Side-chain replacements in a minibinder against a phage tail collar protein

The target is the phage tail collar domain-containing protein from Enterobacterales.

Target sequence: MSMPIFEVIPVGIPLPWPIDIPPNGWVKCNGAIFDKSLYPKLAEAYPDGKLPDLRGEFIRGWDDARGIDRGRQLLSIQVDAFKRHNHSIYTTNSDKTSLEDTDPMRGGMTGGPNYRGSLGENKSIGMNGENETRPRNVAFNYIVRII

Starting binder sequence: SEAAEQLRYRAVISQIRMAFAGDLDRLPRGGDTPEEAAAARAKAKKFMEDMGAILKKHKGKADKIAELSPEAVDELYDLVKKKYPEEFRRVTGQ

The predicted pose of the binder on its target:
């Protein structure tokens, strides 16, 4: 080992790219199939002969038995989710035995629709939020060296 | 050599196919109008149809370009060079 082998970026590593067109020798991670015989090093990283589709995705560190994302497989897809939570609803007609734990709300509310000219149907909490949960972000292409 | 040229042709064909695969479901992005996104999808679909016809004629598969006959490779290369010159230029630098 007299001299290090100088290889800047290994084949198969996705990197952010801010331009629509990848550089020569790179392709977008867009789910395309590829010929493993033409690109044997790319096939070492992706033995199914298919690029990951990283369009619109965040890359997350693999759990690797840490216990934060249990049972997660490399390259698997995970949809967004809220952290588990609930919302307290104020009731004006409860005694001191109010619904403070995981119990679903029971009974009606004082001042509900029946007191204000509406029918007494159950009016639940409305929809909030956008189509997905996400951090603030800047969009880049993910590109990968194929040779 | 002729063998080296054939290998280069297969690489060009493969890279253009990979680029078009991403356009099959393209949505408007960064200044794209809906019409521009639709045109990109239509062009990608037409390319896949054109390539698919040649592959079917030669009993080839898109993930086995290395195994195609030289005749199939020549036909595919002619397709991309003549009918998809913008994409050909992007990949070849010509």

All structures and changes in binding described here are computed, not measured.

Trial 1. Predicted binding after D to N at position 63 and A to S at position 66 is better than that of the starting design. In this binder loop, D63 only grazes target I33, F34 and D35, whereas N63 rests against I33. Binder S66 keeps the backbone hydrogen bond to target D35 and adds one through its hydroxyl, although positions 65 and 66 lose their packing on target L38. The added bond may help, as may removing a negative charge near target D35, but the trial does not separate these effects. The variant becomes the incumbent.

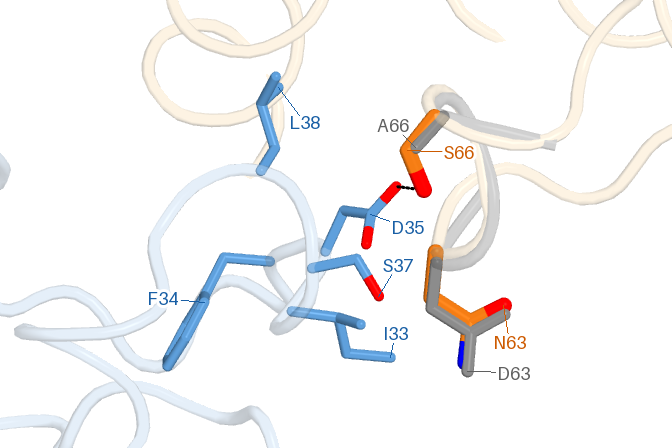
A to S at position 66 and D to N at position 63 beside target I33, F34, D35 and L38, with old side chains gray, new ones orange and target residues blue. Each close-up shows one of several predicted models, with close polar atoms joined by dashes; the text counts only contacts that most of the models share.

Trial 2. The replacements are N to F at position 63 and I to T at position 65, and the predicted effect is a far looser hold on the target. In the incumbent, binder N63 lies against target I33 and the backbone of binder I65 bonds to target D35. The variant cannot be placed reliably on the target, so there are no new contacts to explain the loss. The incumbent stays.

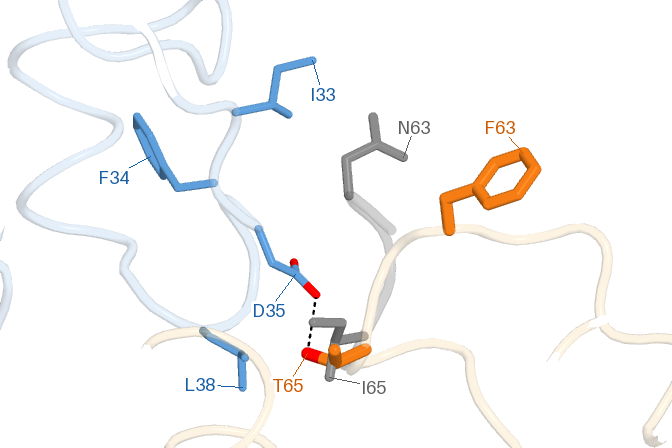
I to T at position 65 and N to F at position 63, with target I33, F34, D35 and L38.

Trial 3. The variant with A to L at position 11, G to S at position 22 and N to R at position 63 gives a large loss of predicted affinity. In the binder's first helix, L11 packs against target L38, Y39 and I147, and S14 gains packing and a hydrogen bond with target Y39. However, binder S22 leans on target N30 and lacks glycine's backbone hydrogen bond to target R55, while binder R63 loses touch with target I33. These losses may outweigh the added packing. No replacement is kept.

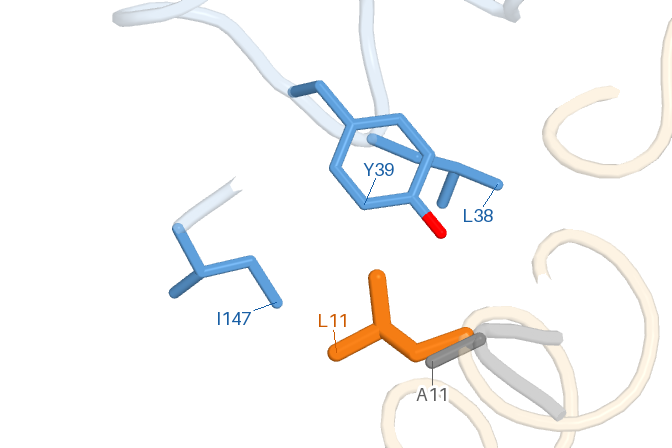
A to L at position 11, with target L38, Y39 and I147.

Trial 4. Together, A to T at position 19 and V to L at position 91 leave the modelled hold looser than the incumbent's. Before and after, position 19 in the first helix only brushes target N30, as position 91 in the fourth helix does target N24. Binder S14 and M18 even gain packing on target Y39 and F34, respectively, so the contacts do not explain the result. The incumbent is retained.

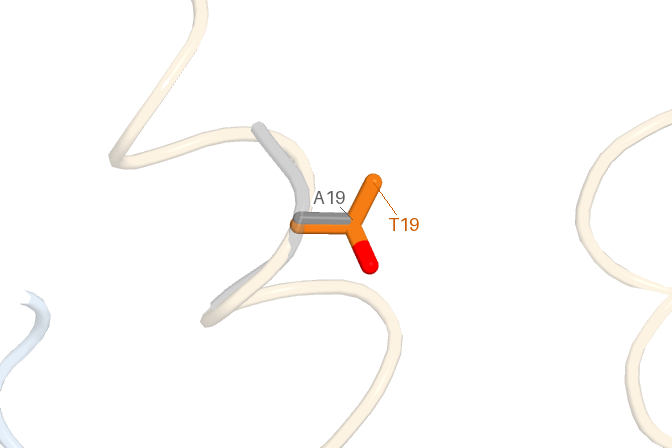
A to T at position 19, with no target residue close enough to be drawn.

Trial 5. The variant with S to D at position 14, Q to T at position 15 and A to L at position 19 is expected to bind far more weakly than the incumbent. Beforehand, binder Q15 rests on target I146, binder S14 skims target L38 and Y39, and binder A19 skims target N30. No dependable bound arrangement emerges for the variant. A charge beside nonpolar side chains or a shorter reach toward target I146 could be costly, but both ideas are conjecture. The variant is dropped.

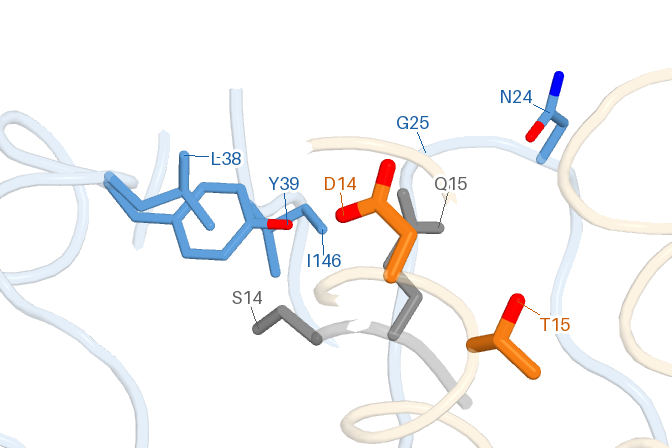
Q to T at position 15 and S to D at position 14, laid onto the earlier design's pose, with target N24, G25, L38, Y39 and I146.

Trial 6. Computed binding after A to Y at position 11 is better than that of the incumbent. Alanine hardly reaches target L38 and Y39, whereas tyrosine packs against them and against target I147. Binder S14 also gains packing and a hydrogen bond with target Y39. The ring probably helps by covering a hydrophobic patch that alanine leaves open. Leucine makes the same contacts in trial 3, which suggests that the accompanying replacements account for that loss. Y11 is carried forward.

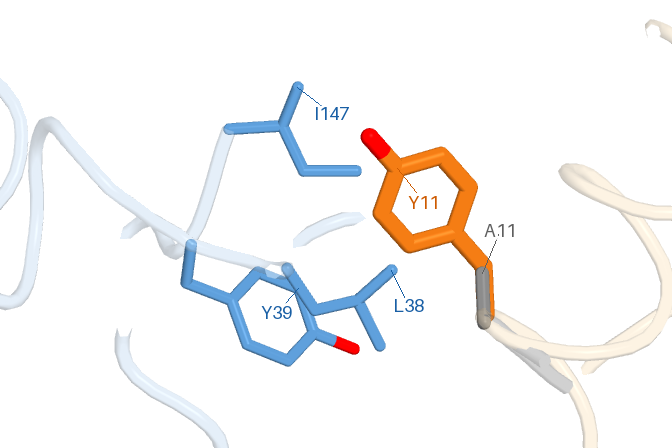
A to Y at position 11, with target L38, Y39 and I147.

Trial 7. The replacement is P to E at position 34, and the predicted hold is neither appreciably tighter nor looser. This position in the binder's second helix makes no lasting contact with the target as either residue, which probably explains why the new charge matters little. The incumbent keeps its proline.

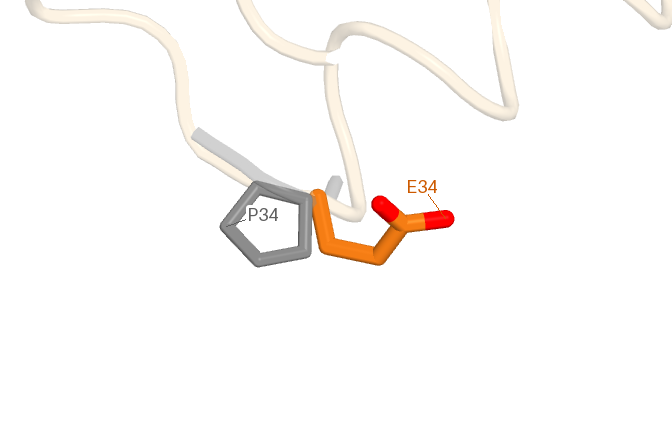
P to E at position 34, with no target residue near enough to show.

Trial 8. The variant with R to T at position 10 shows a loss of predicted affinity. Both residues pack from the first helix onto target L38, and binder Y11 gains a hydrogen bond to the backbone of that leucine, so no missing contact accounts for the loss. Possibly the short, branched threonine covers the leucine less well than the long aliphatic stem of arginine. The incumbent stands.

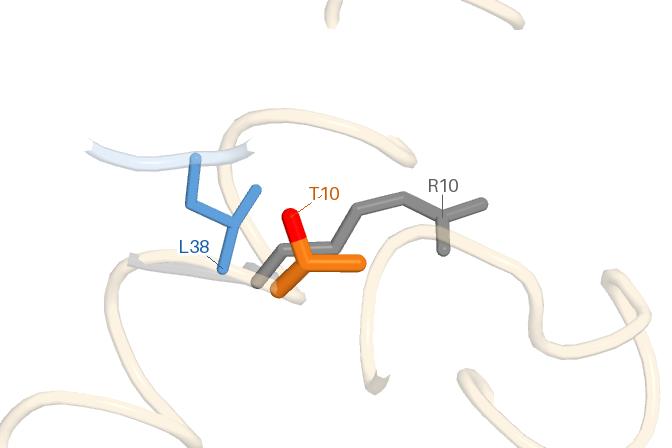
R to T at position 10, with target L38.

Trial 9. R to Y at position 90 leaves the computed hold about as it was. From the binder's fourth helix, either side chain lies against target I21. An aromatic ring apparently serves as well as the arginine stem, suggesting that this contact does not depend on charge. The incumbent retains R90.

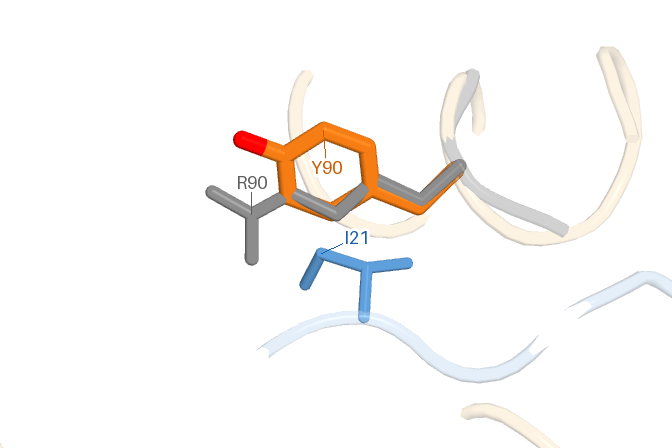
R to Y at position 90, with target I21.

Trial 10. With D to L at position 25, K to V at position 64 and R to Q at position 90, the binder is expected to bind much more weakly than the incumbent. Binder D25, in a loop, forms a salt bridge with target R55, whereas leucine finds no stable partner. Binder R17 also loses its packing on target I33. Position 64 still grazes target D35 and position 90 still rests on target I21, so the salt bridge is the likeliest cause, although it is not isolated. The variant is set aside.

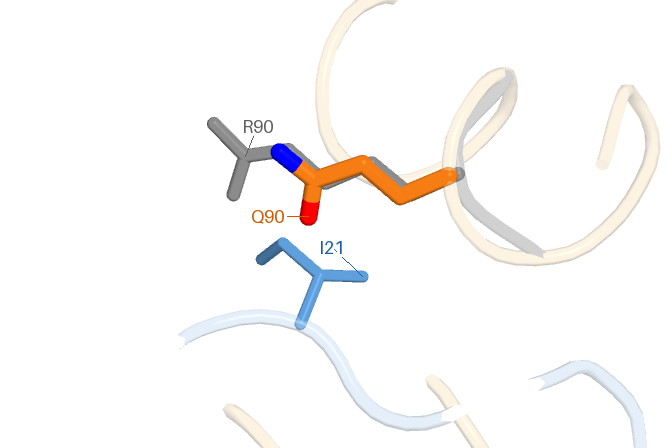
R to Q at position 90, with target I21.

Trial 11. Modelled binding after R to M at position 10, D to E at position 32 and E to K at position 49 is better than that of the incumbent. Methionine, like arginine, packs against target L38, and a long, flexible chain without a charge may suit that leucine better. Binder positions 32, in a loop, and 49, in the second helix, have no persistent target contact before or after, but could act indirectly. All three replacements enter the incumbent.

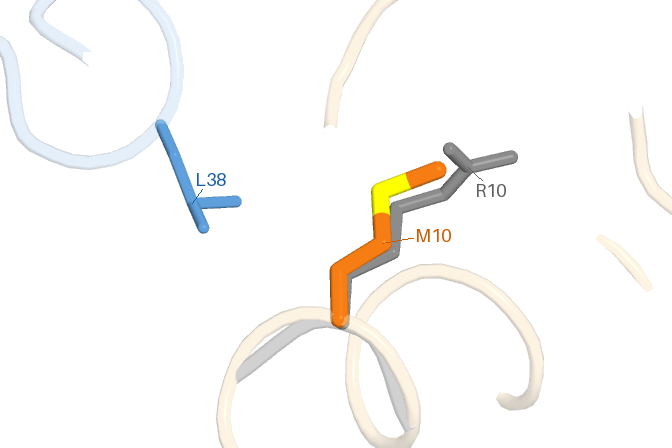
R to M at position 10, with target L38.

Trial 12. The replacement is S to A at position 66, and its predicted effect is a looser hold. The backbone hydrogen bond to target D35 survives, but the side-chain bond disappears with the hydroxyl. This reversal isolates one replacement from trial 1 and supports the inference that a hydrogen-bond donor facing this aspartate is useful. The incumbent keeps S66.

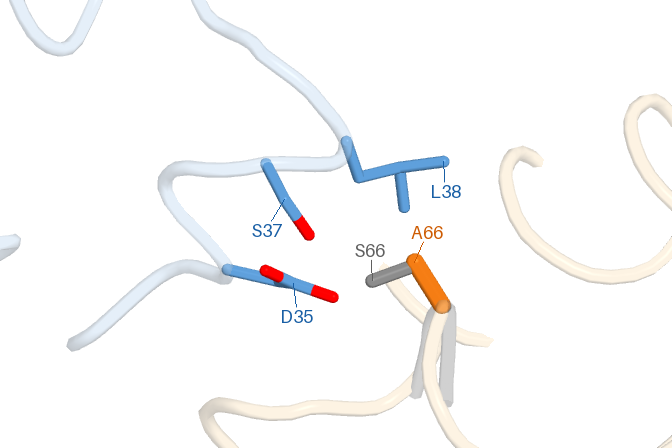
S to A at position 66, with target D35, S37 and L38.

Trial 13. The variant with M to Y at position 10, A to E at position 21 and V to Q at position 91 gives a large drop in predicted affinity. Position 10 still packs against target L38, and position 91 still only brushes target N24. Binder E21, in the first helix, stays against target A32 and adds a hydrogen bond to the backbone of target I33, while binder R17 trades packing on I33 for a bond to its backbone. The contacts do not explain so large a loss, although glutamate may be too bulky or polar for its site. The incumbent is unchanged.

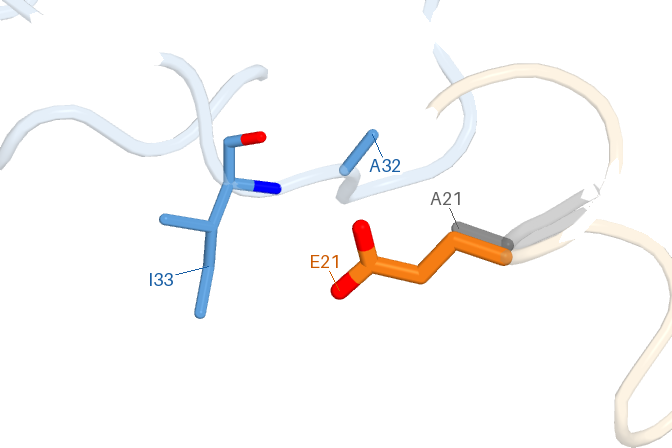
A to E at position 21, with target A32 and I33.

Trial 14. A to L at position 19 and D to N at position 25 leave the predicted hold looser than the incumbent's. Position 19 remains in marginal contact with target N30. Asparagine at position 25 is close to aspartate in size but uncharged, and the salt bridge to target R55 is lost. As in trial 10, this points to a need for the negative charge, though the leucine may contribute. Neither replacement is kept.

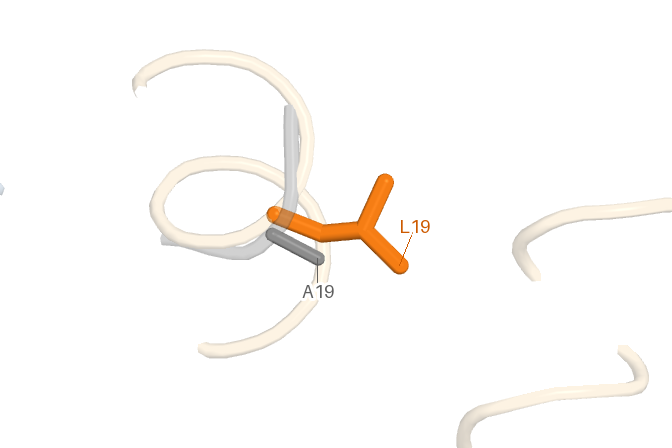
A to L at position 19, with no target residue within drawing range.

Trial 15. The variant with Y to L at position 11 and G to A at position 22 is expected to bind far more weakly than the incumbent. Binder L11 preserves the packing on target L38, Y39 and I147. Binder A22, like serine in trial 3, meets target N30 and gives up the backbone bond to target R55. Binder M18 also loses its backbone bond to target N30, and binder A21 its packing on target A32. Even a methyl group at position 22 may push the helix away, although this is not tested alone. The incumbent stays.

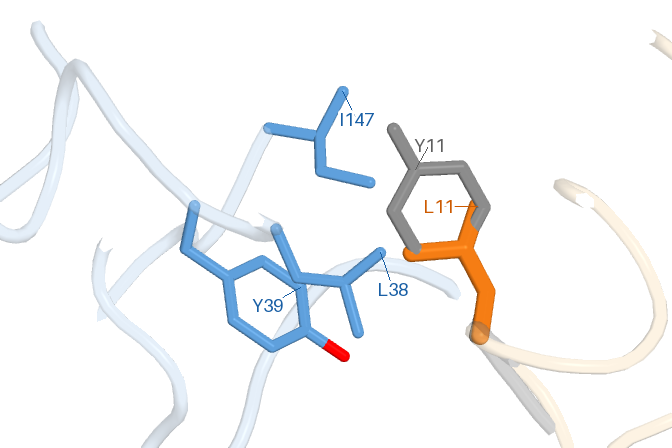
Y to L at position 11, with target L38, Y39 and I147.

Trial 16. Predicted binding after A to L at position 21 is worse than that of the incumbent. Either residue sits against target A32, but with leucine, binder R17 exchanges its packing on target I33 for a hydrogen bond to that residue's backbone. The same shift accompanies glutamate in trial 13, suggesting that bulk here disturbs a close fit. The incumbent keeps A21.

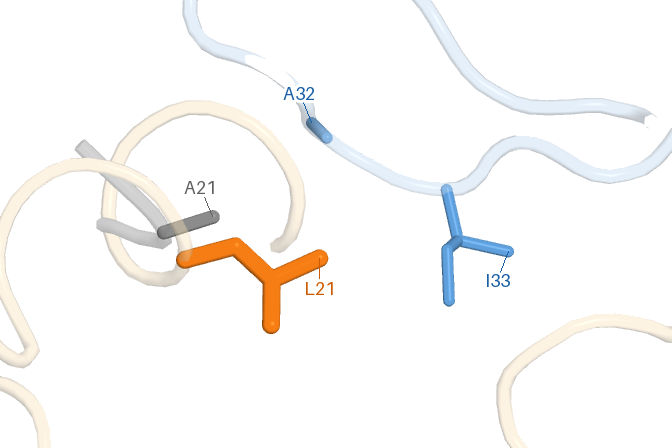
A to L at position 21, with target A32 and I33.

The best design is the incumbent from trial 11, which differs from the start by carrying M10, Y11, E32, K49, N63 and S66. It is predicted to bind far better than the starting design, and its interface is modelled with confidence.

Final binder sequence: SEAAEQLRYMYVISQIRMAFAGDLDRLPRGGETPEEAAAARAKAKKFMKDMGAILKKHKGKANKISELSPEAVDELYDLVKKKYPEEFRRVTGQ

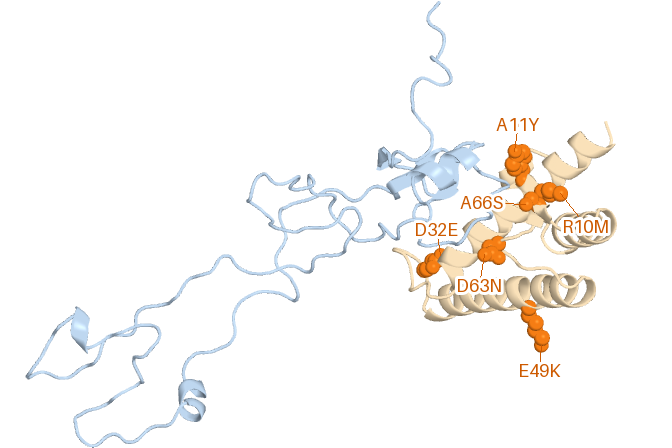
The whole final complex, with the target pale blue, the binder pale orange and the side chains that differ from the start as orange spheres.

The predictions favor a binder whose first helix carries most of the interface, lying across the target's loops. The hydrophobic patch of target L38, Y39 and I147 suits a large side chain such as tyrosine at binder position 11, supported by a hydrogen bond from binder S14. Position 10 appears to prefer a long, flexible chain such as methionine over threonine. Binder Q15 on target I146, binder R17 on target I33 and binder M18 on target A32 and Y39 extend the packing, though none is varied alone. Farther along the helix, small residues are favored: alanine at position 21 against target A32, and probably glycine at position 22 beside target N30 and R55.

Outside that helix, the predictions favor serine at position 66 for target D35 and, on less direct evidence, aspartate at position 25 for target R55. Binder R29 forms an untested salt bridge with target D20, and position 90 covers target I21 about equally well as arginine or tyrosine. The changes to avoid, by these predictions, are added bulk at positions 21 and 22, loss of the negative charge at position 25 and removal of the hydroxyl at position 66.